Q: What are the two sequences?

A: The target is a pentapeptide repeat-containing protein from Nostocales, possibly one domain of it; the binder is a 67-residue helical minibinder.

Target: MQAAEFSNANMELTNFTGADLRGAILSASVMTKSNLHKADLTNAMVDQVNLTGADLSDAVLKEALLFRATFNNVNITGADFTDAILDKAQIKELCQKASGVNSKTNVETRNSLGCR
Starting binder: SRFRERSRESERELRMLMWEVMKPINKMKDEEVKEKLLNKVWEIDNDKDLSVDEKIEKLRELLKLVQ

The predicted pose of the binder on its target:
């Protein structure tokens, strides 16, 4: 089995709209301002990724590893973070921005993060 | 080349093992223990003094403790 492997890659401004990135290994890559709108990142390793300014709207991040990823100025409207691996500080930050419902999974972004 | 292919296989094994270790940690109910263990995995991955194989060995030991 071969998963997509982009560890330590520079993927700034890359267009991944609707991409199937399930199980992808993106660890420590730069994805600033990338377009991940409606991308499927289920079970992907997104740890230590710089997502500053990225568009994660309507993305599916179920069970994704996001520990130490950076979310400055990220669009997460409708993203589904169900069972994603995040620390408390990341969840607190994302909850300040969370809104919407994922068009594919019908999960509310706030509920997927456990926001109050 | 064979050298590059072998290196990719070891890196793939390291990434998969990290995921295998972090899943049971993420299910832990004690938030302080969970965060400490997630940080431990990250520290192993980012230790510049460890080879990929050494990181794999340390993560296998950690996996035995968290299963």
């Amino acid at each position: 089995m071969q998963a997509a492997e982009f560890s330590n890659a520079n993927m700034e401004l890359t267009n991944f709209t609707g991409a199937d990135l399930r199980g992808a290994i993106l660890s420590a890559s730069v994805m600033t301002k990338s377009n991940l709108h409606k991308a499927d990142l289920t079970n992907a390793m997104v740890d230590q990724v710089n997502l500053t300014g990225a568009d994660l709207s309507d993305a599916v991040l179920k069970e994704a590893l996001l520990f130490r990823a950076t979310f400055n100025n990220v669009n997460i409207t409708g993203a589904d973070f169900t069972d994603a691996i995040l620390d408390k500080a990341q969840i607190k930050e994302l909850c300040q921005k969370a809104s919407g419902v994922n068009s594919k999974t019908n999960v509310e972004t706030r509920n997927s993060l456990g926001c109050r | 080349s064979r050298f590059r292919e072998r290196s990719r296989e070891s890196e793939r094994e390291l990434r998969m093992l990290m995921w295998e270790v972090m899943k049971p940690i993420n299910k832990m109910k004690d938030e302080e223990v969970k965060e400490k263990l997630l940080n431990k995995v990250w520290e192993i991955d980012n230790d510049k003094d460890l080879s990929v194989d050494e990181k794999i060995e340390k993560l296998r030991e950690l996996l035995k403790l968290v299963q």

Q: What does the site look like?

A: Mostly loops, with Lys88 and Ile91 on a helix. Met45, Leu65, Phe67 and Ile85 offer greasy surface; Glu5, Asp47 and Asp87 are acidic, Arg68 and Lys88 basic, Asn43 and Gln48 polar. The binder faces them with helices 1 and 2. Every structure here, and every rise, fall or standstill in affinity, is a computed estimate, not a measurement.

Q: The first trial makes Met18Lys and Trp19Tyr on helix 1. What do the old residues do?

A: Met18 only grazes the target's Met45 and Asp47, while Trp19 packs against Asn43 and Met45. With both changes, predicted affinity increases, and they enter the working design. Lys18 now forms a salt bridge with Asp47. Tyr19 packs on Asn43, Leu65 and Ile85 and hydrogen-bonds to Asn43 and the backbone of Glu63. A positive charge facing an acid probably helps, but the two changes can't be separated.

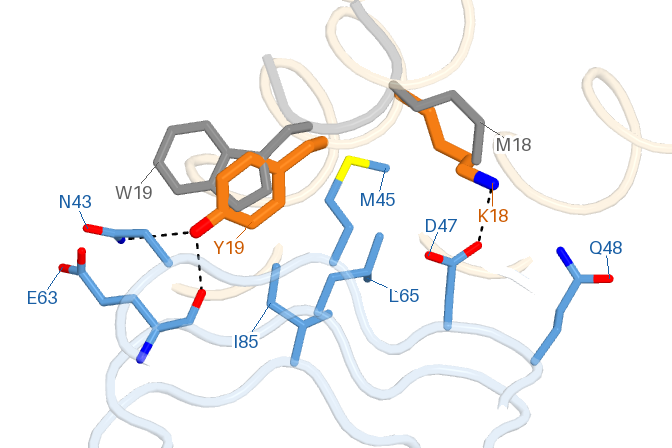
Met18Lys and Trp19Tyr near the target's Asn43, Met45, Asp47 and Glu63, with old side chains gray, new ones orange and target residues blue. Throughout, dashed lines are the polar contacts of just the one model drawn; some don't hold up in repeat predictions, and the text doesn't count them.

Q: Next, Met16Asp on helix 1 comes with Glu31Asp and Trp42Tyr on helix 2. What is at stake?

A: Trp42 has the most to lose, packing on Gln48, Phe67 and Arg68. Met16 lightly touches Met45, and Glu31 has no steady contact. Predicted affinity decreases, so none of the three is kept. Yet Tyr42 holds the same packing and adds a hydrogen bond to Asp47, and Asp31 gains a salt bridge with Lys88. Asp16 touches nothing steadily. The contacts don't account for the drop.

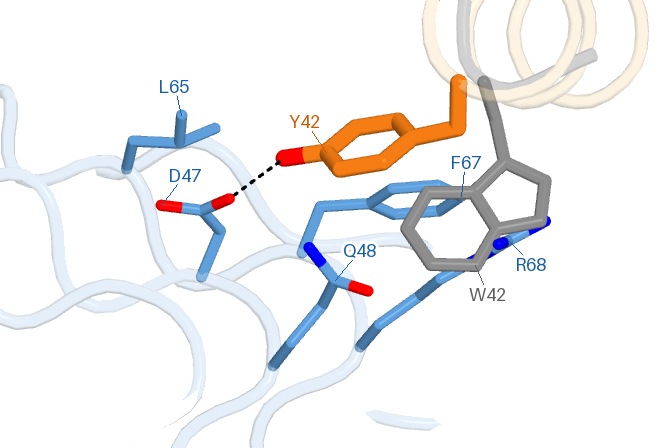
Trp42Tyr beside the target's Asp47, Gln48, Phe67 and Arg68.

Q: Now Asn39Tyr and Asn46His, both on helix 2?

A: Asn39 makes slight contact with Phe67 and Arg68; Asn46 has no steady partner. Together the changes bring an increase in predicted affinity, and both are carried forward. Tyr39 packs on Phe67 and hydrogen-bonds to Asp87, whereas His46 merely brushes Gln48. The larger aromatic ring plausibly suits Phe67, though the pair was scored as one.

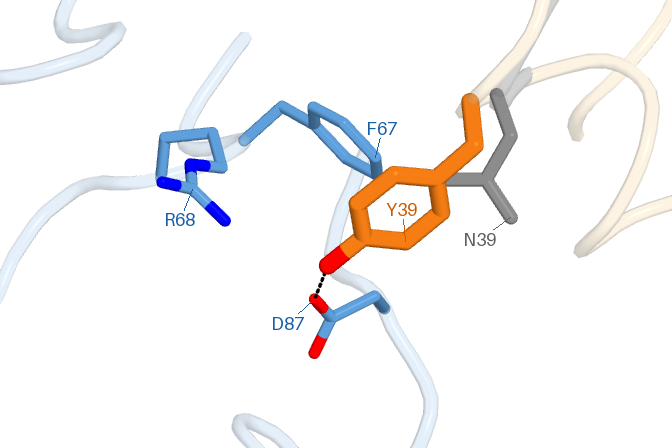
Asn39Tyr beside the target's Phe67, Arg68 and Asp87.

Q: The fourth trial takes Tyr19Phe, Glu35Gln and Tyr39Phe together. What do those residues hold?

A: Tyr19 and Tyr39 have the contacts just described, with Tyr19 now also on Met45. Glu35, on helix 2, packs on Lys88 and hydrogen-bonds to its backbone, but sits near the like-charged Asp87. Predicted affinity decreases sharply, and the working design stands. Phe19 keeps the packing but loses the hydrogen bonds; Phe39 loses its bond to Asp87 and most of its grip on Phe67. Gln35 keeps its main contacts. Losing the tyrosines' polar groups may be costly, but no single change can be blamed.

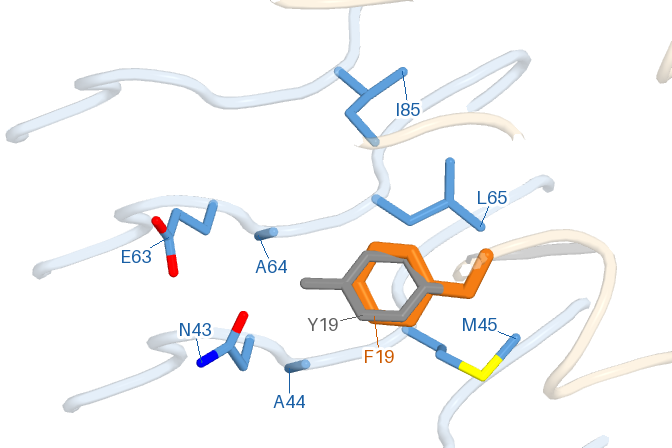
Tyr19Phe among the target's Asn43, Met45, Glu63, Leu65 and Ile85.

Q: What if position 19 becomes small: Tyr19Ser, with Lys23Leu on helix 1 and Leu38Tyr on helix 2?

A: Tyr19 is well connected, Lys23 lightly touches Ile85, and Leu38 packs on Phe67. Predicted affinity is about unchanged, so the working design stays as it is. The binder is modelled in a different placement, where none of the three new residues has a steady contact. The listed contacts don't explain why the estimate holds level.

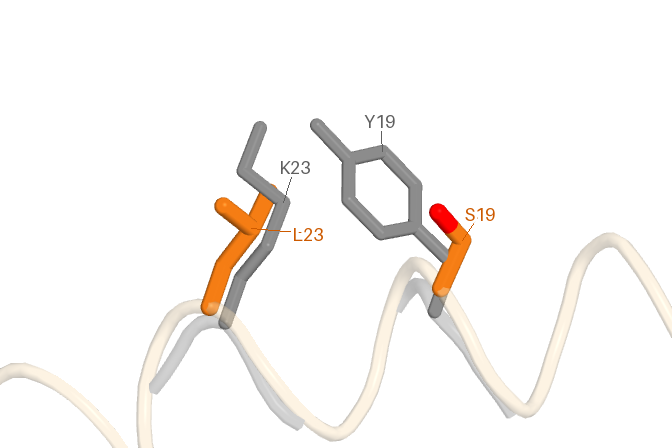
Tyr19Ser and Lys23Leu, with the old binder laid onto the new pose and no target residue close enough to draw.

Q: And a greasy residue there instead, Tyr19Leu, alongside Asp45His on helix 2?

A: Tyr19 has its packing and hydrogen bonds to lose; Asp45 has no steady contact. This time predicted affinity decreases, and both changes are dropped. The placement shifts again, leaving Leu19 and His45 without steady partners. Leucine can't replace tyrosine's polar group, which may matter, but the shift and the second change blur the cause.

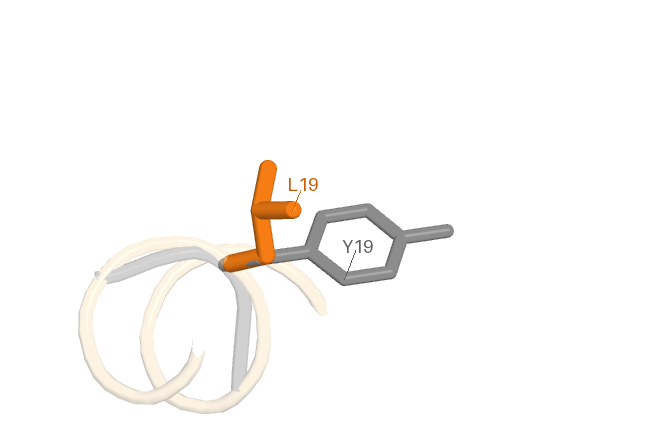
Tyr19Leu, with the old binder laid onto the new pose and no target residue close enough to draw.

Q: Tyr39Met is made alone. What does it test?

A: Whether a flexible greasy side chain can stand in for Tyr39, which packs on Phe67 and bonds to Asp87. The prediction is a decrease in affinity, so Tyr39 remains. Met39 only skims Arg68. As this is a single change, the loss belongs to it, likely because methionine has neither the aromatic ring nor the hydroxyl.

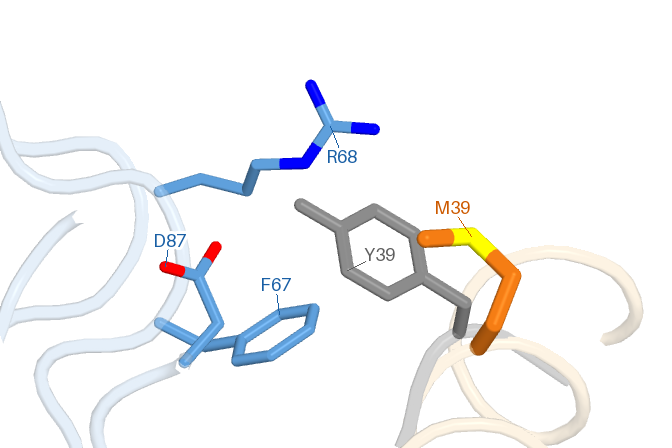
Tyr39Met beside the target's Phe67, Arg68 and Asp87.

Q: Asp45Glu is also a single change, with the same charge on a longer side chain. What happens?

A: Asp45 has no steady contact to begin with. Predicted affinity increases, and Glu45 joins the working design. The only contact listed for it is an unfavorable one, its negative charge lying near Asp47. The gain therefore goes unexplained by the contacts.

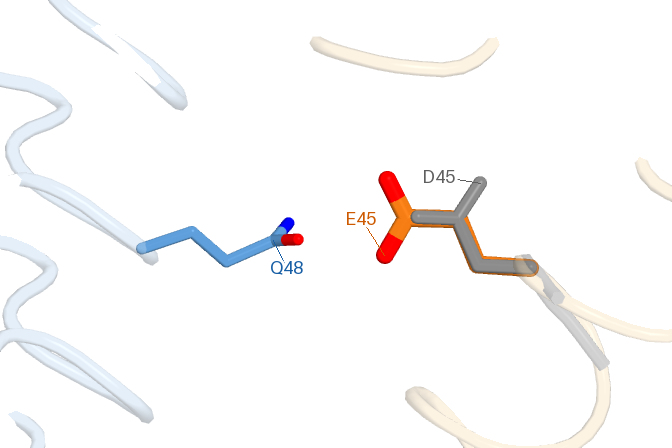
Asp45Glu near the target's Gln48.

Q: Back on helix 1, Lys23Tyr and Asn26Arg?

A: Lys23 lightly touches Ile85. Asn26 does more, packing on Ile85 and hydrogen-bonding to the backbone of Asp83 and Ala84. Predicted affinity decreases with the pair, and neither is retained. The binder settles elsewhere in the model, and both new residues lack steady contacts. Arginine is much larger than asparagine and may not fit this spot, though Tyr23 could share the blame.

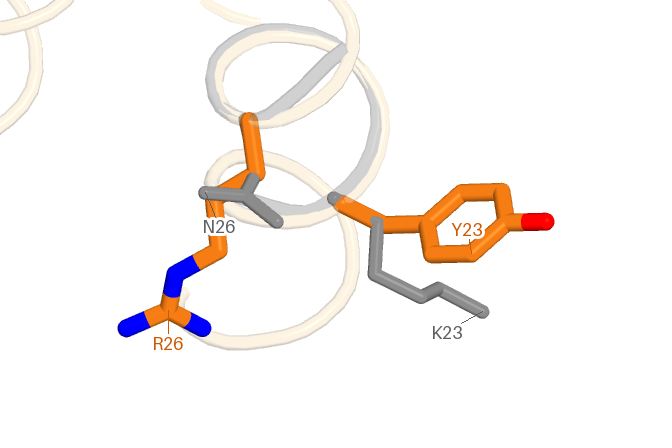
Asn26Arg and Lys23Tyr, with the old binder laid onto the new pose and no target residue close enough to draw.

Q: On helix 2, Glu32Arg reverses a charge while Glu45Gly removes a side chain. What do they replace?

A: Glu32 slightly touches Lys88, and Glu45 lies near Asp47. The result is a large decrease in predicted affinity, so both glutamates stay. In a changed placement, Arg32 hydrogen-bonds to the backbone of Leu86 and Gly45 contacts nothing. Arginine would repel Lys88, a possible reason, but the two effects can't be divided.

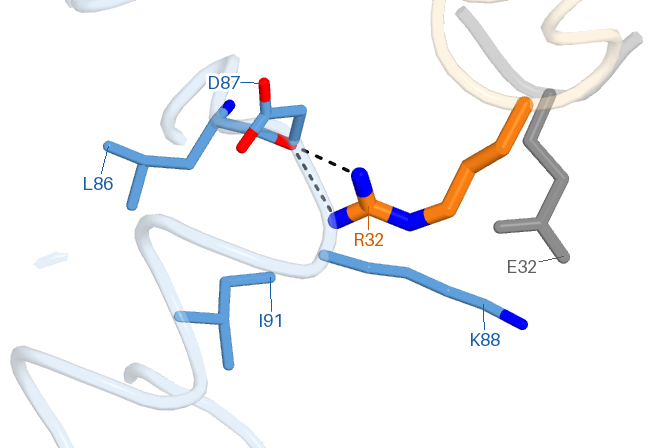
Glu32Arg near the target's Leu86, Asp87, Lys88 and Ile91, with the old binder laid onto the new pose.

Q: Trp42Tyr returns, now with Glu31Pro and Glu35Asp. What are the starting contacts?

A: Trp42 packs on Phe67 and Arg68. Glu35 packs on Asp87 and Lys88 and bonds to the backbone of Lys88, which Glu31 just touches. Here predicted affinity increases, and all three changes are adopted. Tyr42 packs on Gln48 as well as Phe67 and Arg68. Asp35 keeps its backbone bond, and the unchanged Glu32 gains a salt bridge with Lys88. That pairing of opposite charges may help; which change matters most is unknown.

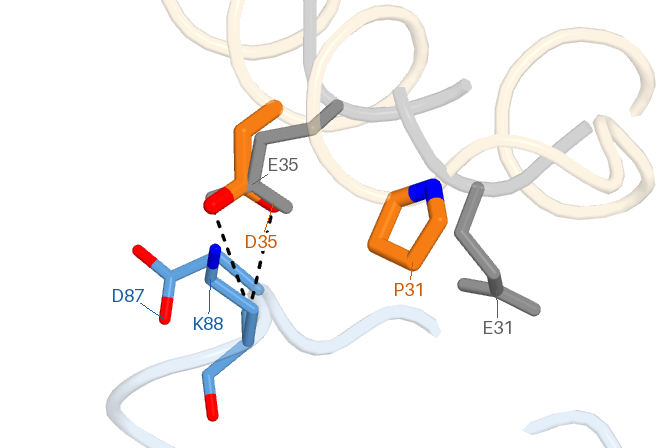
Glu35Asp and Glu31Pro near the target's Asp87 and Lys88.

Q: Then Ile25Leu on helix 1, with Lys36Asp and Leu38Lys on helix 2?

A: Leu38 is the one in contact, packing on Phe67, Ile85 and Asp87; Ile25 and Lys36 have no steady contacts. Predicted affinity decreases greatly, and the working design is untouched. The model finds no placement it can trust, so the new contacts can't be read. Putting a charge where a greasy side chain was is a likely problem, but not an isolated one here.

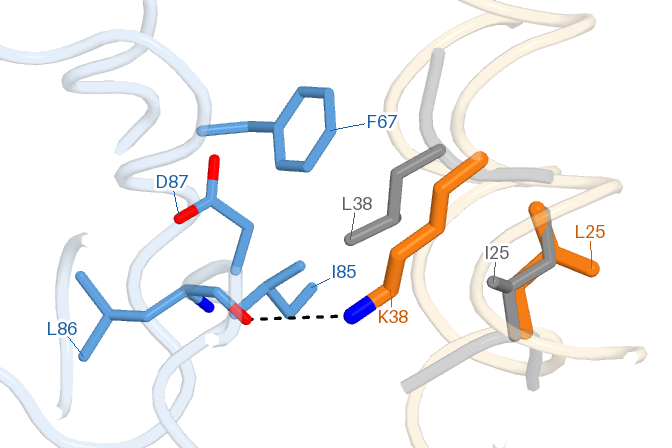
Leu38Lys and Ile25Leu, with the target's Phe67, Ile85, Leu86 and Asp87.

Q: Does Leu38Lys on its own settle that?

A: It removes the same packing on Phe67, Ile85 and Asp87 with nothing else altered. Again there is a large decrease in predicted affinity, and Leu38 is kept. The binder moves to another placement, where Lys38 has no steady contact. The lysine alone is enough to do the damage, probably because its charge is a poor match for Phe67 and Ile85.

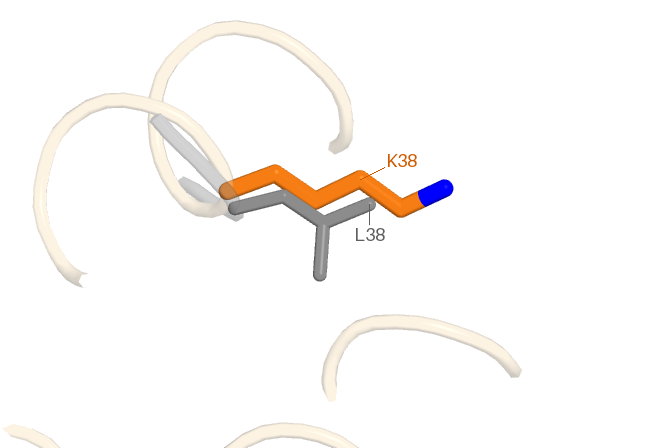
Leu38Lys alone, with the old binder laid onto the new pose and no target residue close enough to draw.

Q: Tyr19Phe appears again, with Asp35Glu and Tyr39His. What could change?

A: Tyr19 and Tyr39 both combine packing with hydrogen bonds, and Asp35 bonds to the backbone of Lys88. Predicted affinity decreases, and the working design keeps all three residues. Phe19 packs as before without the hydrogen bonds, His39 makes only faint contact with Phe67 and Arg68, and Glu35 retains its backbone bond. The lost tyrosine contacts are the likelier cause, without proof of which counts more.

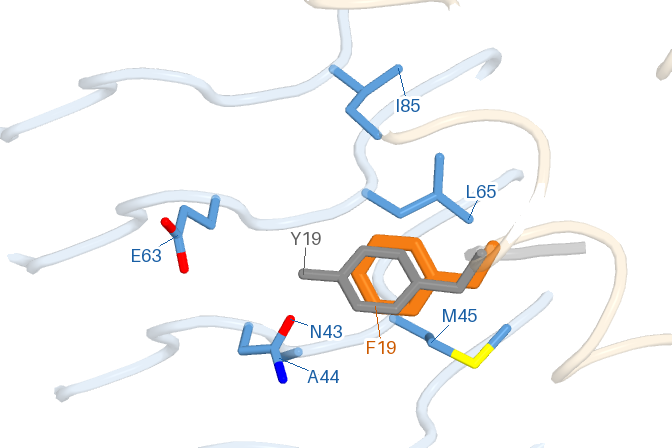
Tyr19Phe among the target's Asn43, Met45, Glu63, Leu65 and Ile85.

Q: Leu38Lys with Arg4Ala on helix 1 and Lys64Ala on helix 3?

A: Only Leu38 touches the target steadily. Predicted affinity decreases strongly, and nothing is carried over. The placement differs, and none of the new residues makes steady contact. Lys38 alone produces a similar large loss, so it probably dominates.

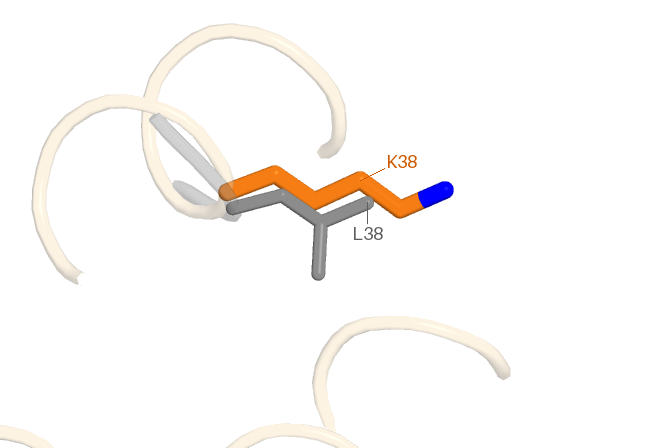
Leu38Lys in the trial with Arg4Ala and Lys64Ala, with the old binder laid onto the new pose and no target residue close enough to draw.

Q: And Leu38Lys with Ser51Thr in a loop and Asp53Ser on helix 3?

A: Once more, Leu38 alone has contacts to lose. Predicted affinity decreases, though less drastically than with Lys38 by itself, and the changes are rejected. The binder shifts and all three new residues lack steady contacts, so the contacts don't show why the fall is smaller.

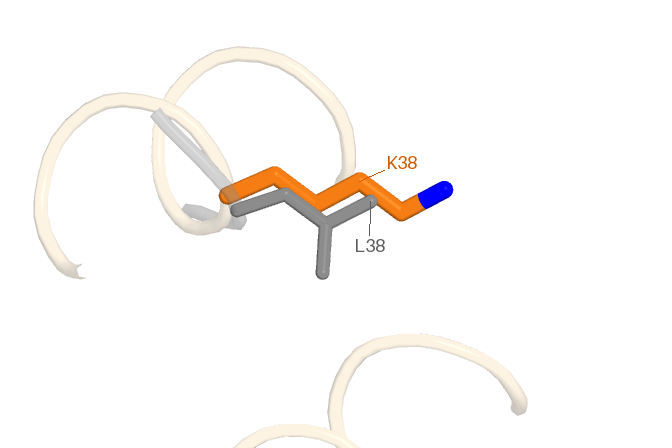
Leu38Lys in the trial with Ser51Thr and Asp53Ser, with the old binder laid onto the new pose and no target residue close enough to draw.

Q: Which design finishes best?

A: The one carrying Met18Lys, Trp19Tyr, Glu31Pro, Glu35Asp, Asn39Tyr, Trp42Tyr, Asp45Glu and Asn46His. Its predicted affinity is far above the starting design's.

Final binder: SRFRERSRESERELRMLKYEVMKPINKMKDPEVKDKLLYKVYEIEHDKDLSVDEKIEKLRELLKLVQ

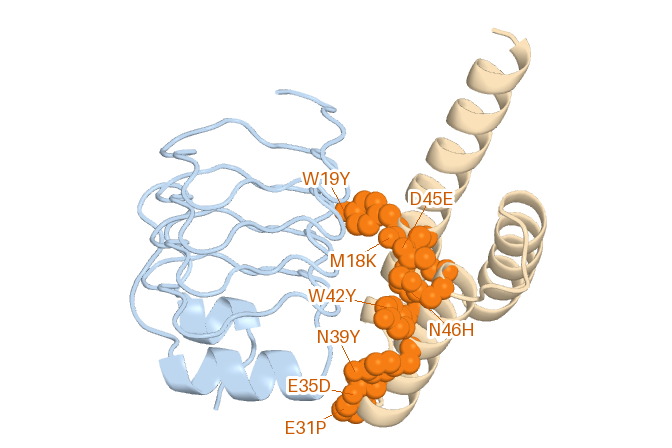
The whole final complex, with the target pale blue, the binder pale orange and the side chains that differ from the start as orange spheres.

Q: What does this target want from a binder?

A: The predictions favor a greasy core edged with matched charges. Position 38 should stay greasy: leucine packs on Phe67, Ile85 and Asp87, and lysine lowers predicted affinity every time. Position 39 favors tyrosine, which meets Phe67 and Asp87; methionine alone is worse, and phenylalanine and histidine appear only in losing combinations. Tyrosine also looks best at 19, less certainly, since its replacements never came alone and the serine combination held level.

At 42, tyrosine packs well on Phe67 and Arg68, but it appears in both a losing and a winning set. Glutamate beats aspartate at 45, for reasons the contacts leave open. Around the edge, Arg12 and Arg15 pair with Glu5, Lys18 with Asp47, and Glu32 with Lys88; an acid at 35 and Asn26 reach the target's backbone. The things to avoid are a charge at 38, the loss of Tyr39 and, more tentatively, a bulky Arg26 or a positive charge at 32 facing Lys88.